Designing a minibinder against the phosphatase KdsC

How does a small protein hold on to a surface that is both greasy and charged? This site on 3-deoxy-D-manno-octulosonate 8-phosphate phosphatase KdsC, from Bacteroidota, offers a strand bearing leucine and aromatic side chains amid loops rich in acidic residues. A binder must cover the hydrophobic groups while giving polar partners to any charges it takes out of water.

The target sequence: MSLDYSPVKLVLSDVDGVLTDGGLYFTESGDQFKKFHVHDGMGFLLLKKAGIKTGIITSENLELVRLRAQRIQPDHLYMGVGFEEKLHTALAIARQEGISLDEVAYIGDDVNCIALLEKVGFPTCPADAVDAVKNIPGIFQTTRKGGEGAFRELADKILSF

The 63-residue starting binder: HAGIRVEFPPDGIIIIWPDGKHFSDEDLRVVYSAMAEYKHKDELSREEKRAWLRKQFEEYNAQ

The two are predicted to dock like this:
Amino acid sequence: MSLDYSPVKLVLSDVDGVLTDGGLYFTESGDQFKKFHVHDGMGFLLLKKAGIKTGIITSENLELVRLRAQRIQPDHLYMGVGFEEKLHTALAIARQEGISLDEVAYIGDDVNCIALLEKVGFPTCPADAVDAVKNIPGIFQTTRKGGEGAFRELADKILSF
Amino acid sequence: HAGIRVEFPPDGIIIIWPDGKHFSDEDLRVVYSAMAEYKHKDELSREEKRAWLRKQFEEYNAQ
């Protein structure tokens, strides 16, 4: 049974383990790459068309993440966010948008996401999130894994697709 | 802390976490520091660079 998602005005996402499978991949020369899923990118577009704001919060400060964000155009991008700073960052975004965390959906996969997941109105995790996250009462667990459309599944749920 | 592994597919490097484990800020700093140094070991052969990288994670995991 799904919650009524009509109150959602902002969707926040991590990058690693949500928009990606959480893997760290490098070329032989040592250059990093990540695999993103195009369905997640369409999820950002569909939310924007519906008037729902989006944001990305990530602990990494990588050029490749910035380039991905330029393509999918979230309304908010915070990179280099410390593991203990995600809740503070989300509160700042909510204040800027004039909303409360009760109107925020957030998808995260690891223990550094728990403080924020416990405060948002619509906590979500991908199918392969760590057990501590999956055990949060009331969390919506997507059927898709990180990097395999988990964000898109949340977007579809919010939009009643 | 989690035991970080590295594998070397034909033209790449994959950092592997144990199933069901999470990582810390320190784990990530170790990986990125090792990879930054790996990129600049021009004096080593391909196999020597790979062996060096594997050793970095083995030493970290042993702490």

All structures and outcomes here reflect how a computer model sees the interface, and none comes from an experiment. Every edit is made in the binder, and each design is compared with the reference, the best so far, which is initially the starting binder.

1. What happens with methionine in place of Lys39, which lies against the target's Gly30 and forms a salt bridge with its Asp31? The design underperforms in silico, and no reliable binding arrangement emerges. Methionine has similar length but no charge, so the missing ion pair is the likely cost.

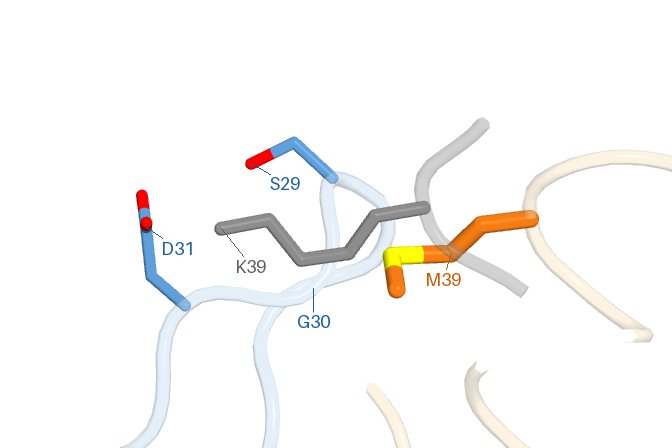
Methionine in place of Lys39 near the target's Gly30 and Asp31, with the old side chain gray, the new one orange and target residues blue. These views use one predicted model apiece and draw its polar contacts as dashes; the description keeps to bonds found in a majority of the models.

2. How about serine in place of Gly12, which grazes the target's Phe26 to Glu28, with phenylalanine in place of Val31, which rests on its Leu24 and Phe26? Computed binding goes down, and the binder's position becomes uncertain. Both edits add bulk, and either could crowd the target's strand.

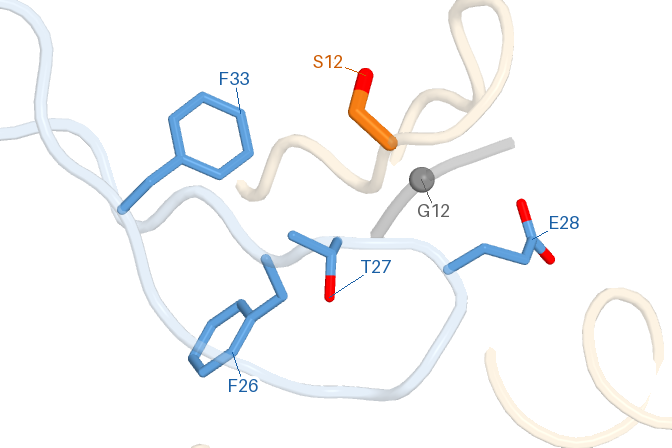
Serine in place of Gly12, with the target's Phe26, Thr27, Glu28 and Phe33.

3. Tyr38, in the binder's first helix, hydrogen-bonds to the backbone and side chain of the target's Glu28 and touches its Gly30. What does lysine in its place do? The design comes out far behind in the prediction, with no dependable pose. A charge complementary to glutamate apparently cannot replace the ring and hydroxyl.

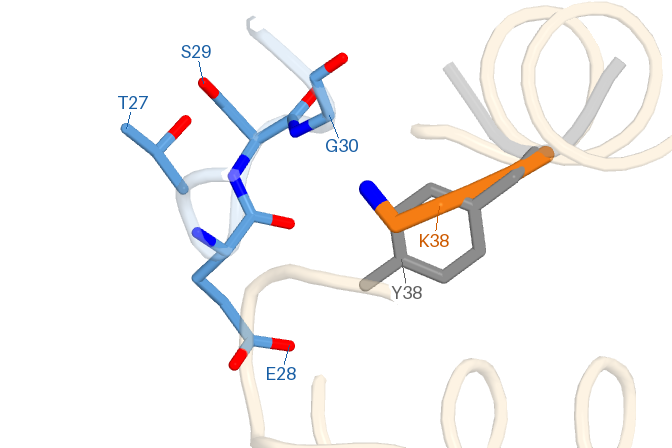
Lysine in place of Tyr38, overlaid on the earlier pose beside the target's Glu28 and Gly30.

4. What follows from glutamine in place of Lys21, a loop residue brushing the target's Val130, and leucine in place of Met35, which sits on its Phe26? The pair is expected to reduce affinity sharply, and the docking is unresolved. Branched leucine may fit the ring less well than flexible methionine, but the edits cannot be separated.

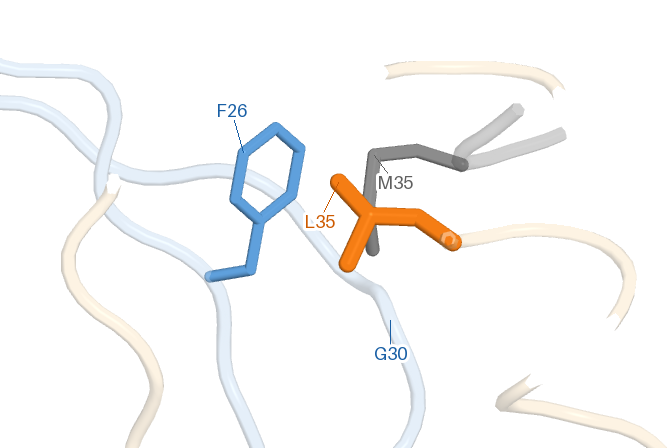
Leucine in place of Met35, with the target's Phe26 and Gly30.

5. What about aspartate in place of Tyr38, the hydrogen-bonding partner of the target's Glu28? Computed binding falls steeply, leaving no trustworthy arrangement. Aspartate probably cannot span the same distance, and it brings negative charge toward an acidic loop.

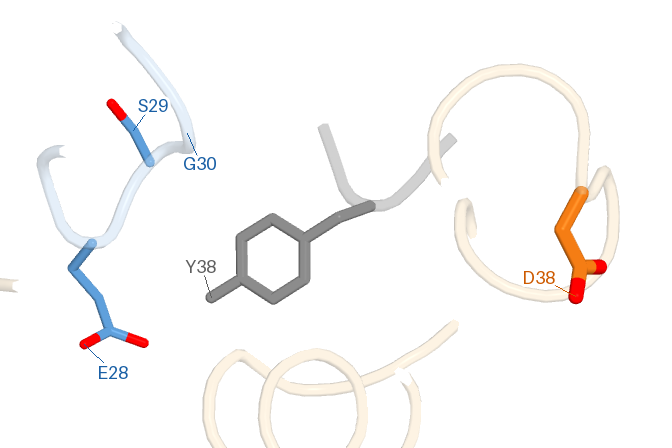
Aspartate in place of Tyr38, overlaid on the earlier pose near the target's Glu28 to Gly30.

6. How does the design fare with glutamate in place of Val31, on the helix face that meets the target's Leu24 and Phe26? It underperforms badly in silico and finds no settled position. Burying a carboxylate against hydrophobic side chains is likely expensive.

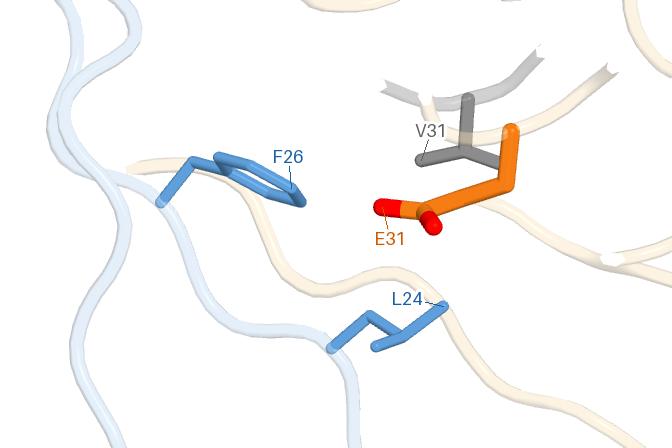
Glutamate in place of Val31, with the target's Leu24 and Phe26.

7. Asp25, early in the binder's first helix, leans on the target's Phe83. Does isoleucine in its place suit that ring? The design comes out far behind in the prediction, its placement unclear. Hydrophobic matching alone does not explain this; perhaps branched isoleucine disturbs the start of the helix, where acidic residues are often at home.

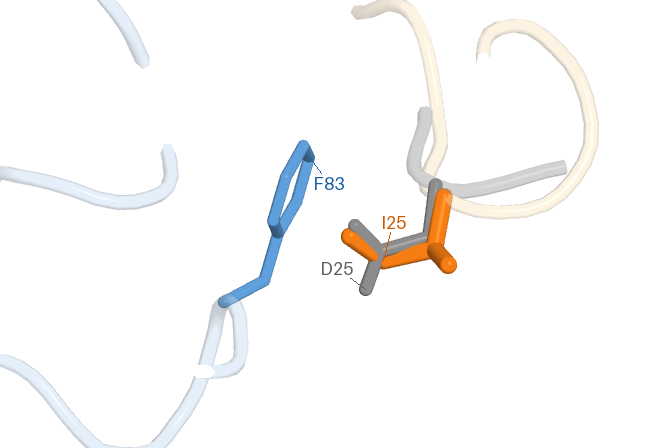
Isoleucine in place of Asp25, overlaid on the earlier pose beside the target's Phe83.

8. What is the effect of arginine in place of Asp11, whose backbone bonds to that of the target's Glu28, plus phenylalanine in place of Ser24, which skims its Phe83? Computed binding drops greatly, and no convincing complex forms. The old contacts give no clear reason, and neither edit can be singled out.

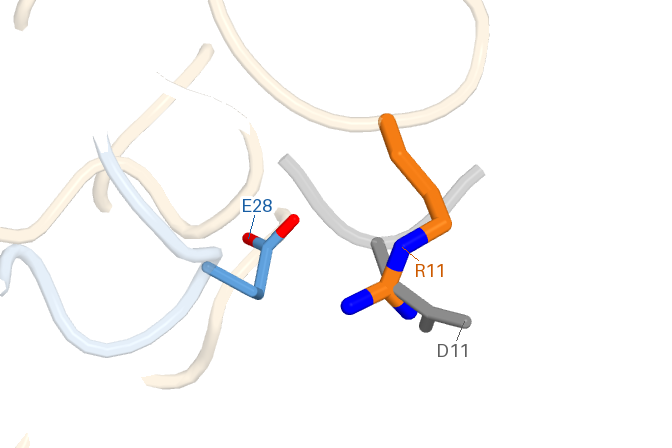
Arginine in place of Asp11, overlaid on the earlier pose near the target's Glu28.

9. The target's Glu28 takes hydrogen bonds from the binder's Tyr38 and a salt bridge from Arg50 in the second helix. What comes of glutamate in place of Tyr38 and tyrosine in place of Arg50? The design underperforms by a wide margin in silico, without a credible pose. Losing the tyrosine may suffice, given the earlier single edits there.

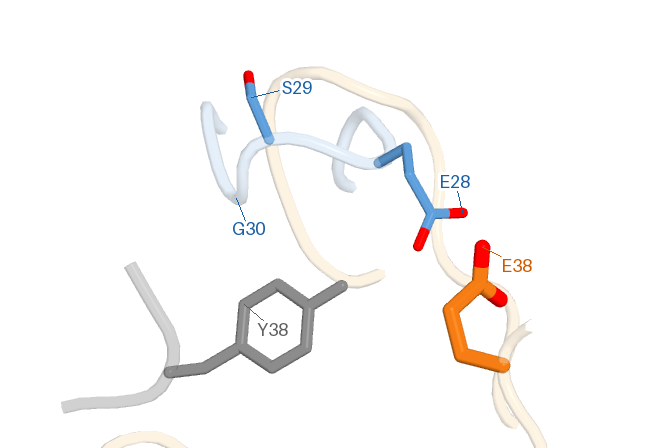
Glutamate in place of Tyr38, overlaid on the earlier pose near the target's Glu28 to Gly30.

10. What about tryptophan in place of His22, a loop residue against the target's Asp110 and Val111, with methionine in place of Val31, over its Leu24 and Phe26? These edits are expected to reduce affinity, and the binding geometry is left in doubt. Either larger side chain might be hard to accommodate.

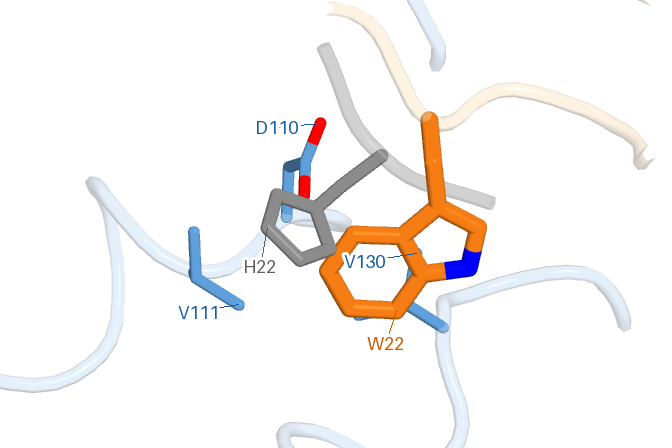
Tryptophan in place of His22, with the target's Asp110, Val111 and Val130.

11. Trp17, in the loop after the binder's second strand, packs against the target's Leu24. What does arginine in its place bring? The design strongly outperforms the reference in silico and takes over that role. Arg17 makes no persistent target contact here, while the binder's His22 leaves the target's Val111 and hydrogen-bonds to its Asp110. Removing the bulky ring may let the loop settle, and positive charge may suit the acidic surroundings.

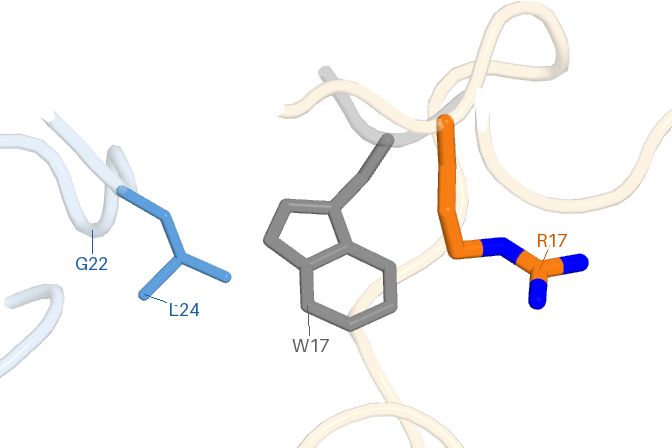
Arginine in place of Trp17, with the target's Gly22 and Leu24.

12. With Arg17 carried forward, how about glutamate in place of Asp25, now just grazing the target's Phe83, and glutamine in place of Lys39, the partner of its Asp31? Computed binding goes down. Glu25 packs on the ring, and Gln39 hydrogen-bonds to the target's Asp31 and Gly30 backbone. Neutral bonds may not repay the lost salt bridge, though Glu25 could share responsibility.

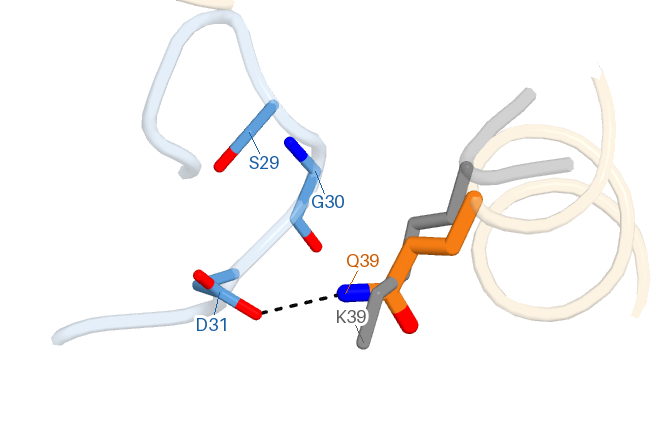
Glutamine in place of Lys39, with the target's Ser29, Gly30 and Asp31.

13. What if tyrosine goes in place of Lys39, which meets the target's Gly30 and Asp31? The design comes out behind in the prediction. Tyr39 bonds to the target's Thr27 backbone and lies against its Glu28 and Gly30, but the salt bridge disappears. The binder's Tyr32 and Tyr38 also lose hydrogen bonds, suggesting that the new ring unsettles its neighbors.

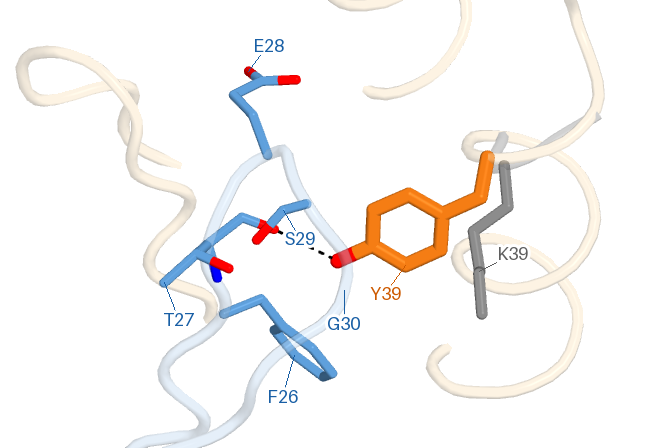
Tyrosine in place of Lys39 near the target's Thr27 to Gly30, with the old binder overlaid on the new pose.

14. Now that the reference carries Arg17, how does aspartate in place of Tyr38, at the target's Glu28 and Gly30, fare? Computed binding again plunges, with no reliable docking. The need for this tyrosine seems to persist despite the altered loop.

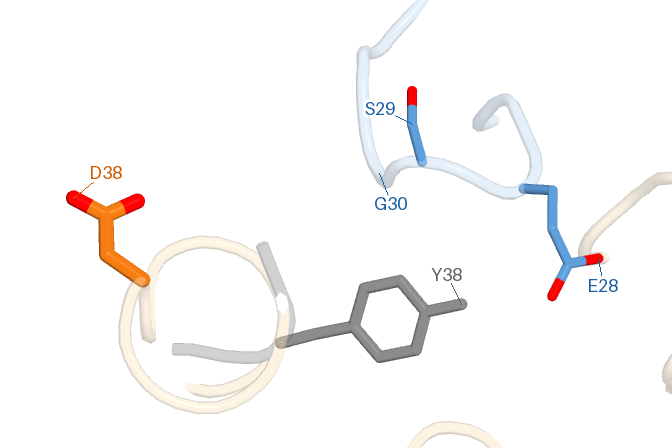
Aspartate in place of Tyr38, overlaid on the earlier pose beside the target's Glu28 and Gly30.

15. Asp19, in the binder's loop, has no lasting contact with the target. Does arginine in its place matter? The edit is expected to enhance affinity and joins the reference. Arg19 holds no consistent contact either, but the strand pairing slips: the binder's Ile14 replaces Ile13 opposite the target's Phe26. The charge reversal plausibly helps near an acidic surface, although direct contacts do not explain the gain.

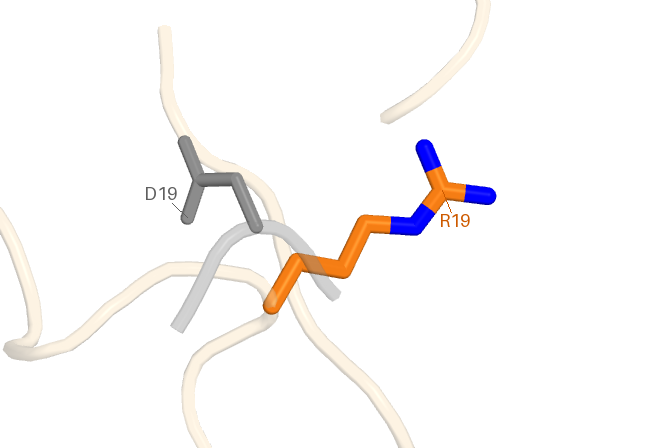
Arginine in place of Asp19, with no target residue near enough to be drawn.

16. What results from serine in place of Ile14, now paired with and packed on the target's Phe26, and asparagine in place of Phe23, which touches its Leu24? The design comes out ahead in the prediction, and both edits are kept. Ser14 lies against the target's Tyr25, while Asn23 has no stable contact. The binder shifts, restoring the backbone bonds of its Ile13 and Ile15 to the target's Phe26 and Leu24. The smaller side chains may favor this alignment, but neither earns separate credit.

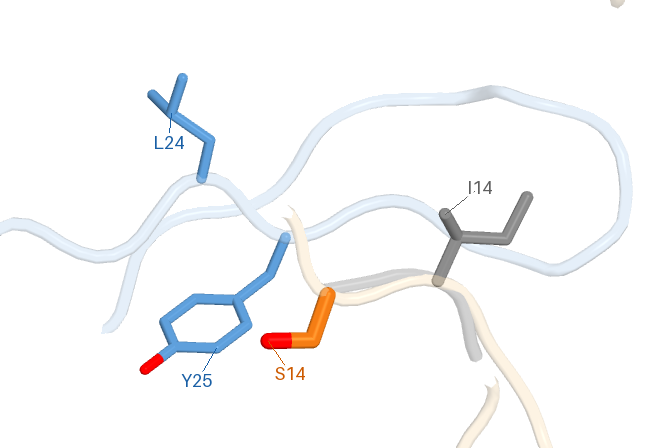
Serine in place of Ile14 near the target's Leu24 and Tyr25, with the old binder overlaid on the new pose.

17. What changes with glutamine in place of Arg50, which forms a salt bridge with the target's Glu28? Computed binding stays about level, so the reference stands. The bridge goes, as does one hydrogen bond from the binder's Tyr38, while its Ile13 gains contact with the target's Phe26. The binder's Arg46, also paired with Glu28, may make a second arginine dispensable.

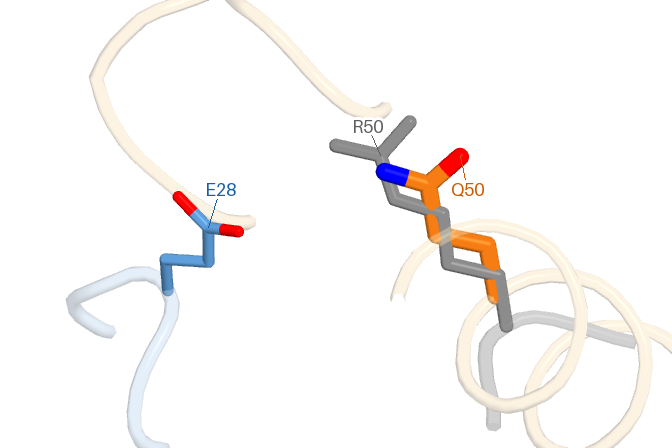
Glutamine in place of Arg50, with the target's Glu28.

18. And valine in place of Lys21, which only skirts the target's Phe83, Asp110 and Val111? The design roughly ties in silico and is not adopted. Valine brushes the same residues just as lightly, suggesting that this position contributes little.

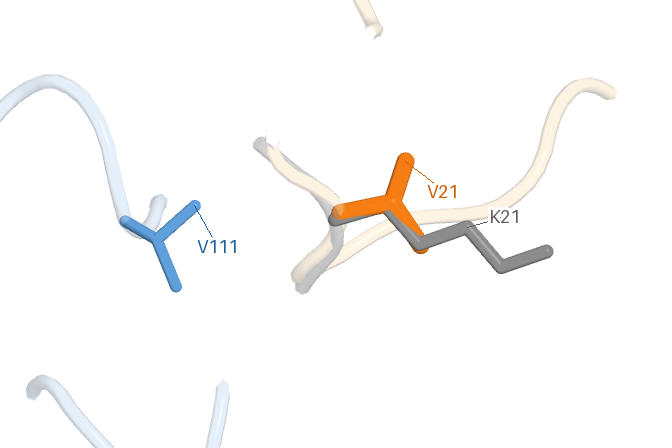
Valine in place of Lys21, with the target's Val111.

19. What does glycine in place of Lys39 do to the contacts with the target's Gly30 and Asp31? It is expected to reduce affinity. Gly39 merely grazes the target's Ser29, and the binder's Tyr38 loses its hold on the target's Gly30 and Glu28 backbone. Lysine probably supplies both an ion pair and support for its neighbor.

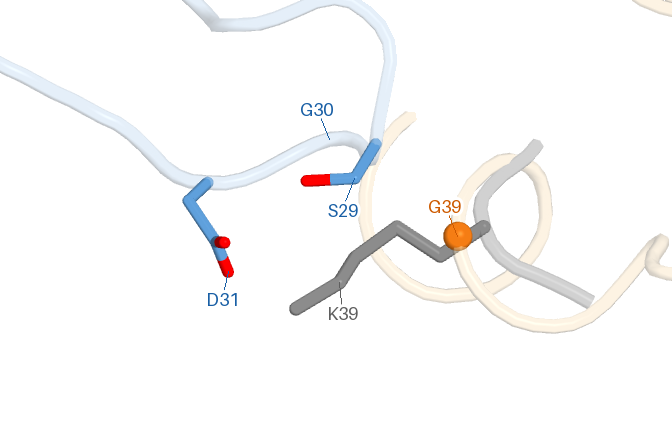
Glycine in place of Lys39, with the target's Ser29, Gly30 and Asp31.

The best design overall is design 16, which carries Ser14, Arg17, Arg19 and Asn23 and far outperforms the starting binder in silico.

Its sequence: HAGIRVEFPPDGISIIRPRGKHNSDEDLRVVYSAMAEYKHKDELSREEKRAWLRKQFEEYNAQ

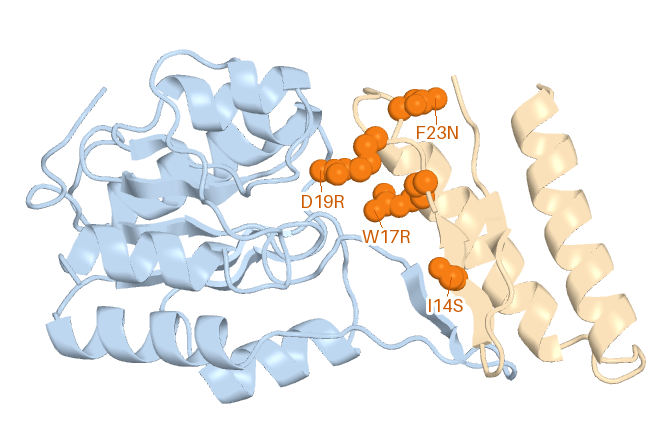
The final complex, with the target pale blue, the binder pale orange and side chains that differ from the start as orange spheres.

In this confidently modelled complex, the binder's Arg17 rests on the target's Leu24. Its Arg19 forms a salt bridge with the target's Asp109, bonds to the backbones of Asp109 and Asp128, and touches Val130. These contacts were not steady when the arginines first appeared.

What, then, does this target want? The predictions favor a strand that pairs with the target's Leu24 and Phe26 backbone through binder positions 15 and 13, with their side chains covered by hydrophobic binder residues such as Ile15, Leu28, Val31 and Met35. The binder's Tyr32 adds packing there and hydrogen bonds to the target's Gln32 and Glu60. At the target's Glu28 to Asp31 loop, the binder's Tyr38 and Lys39 beat every replacement tried, and its Arg46 supplies another salt bridge. Arginine is favored at binder positions 17 and 19, while positions 21 and 50 tolerate some change.

The predictions argue against charged replacements for the binder's Tyr38, neutral residues at 39, glutamate at 31 and isoleucine at 25. Extra bulk at 31 also looks risky, though it is tested only alongside other edits.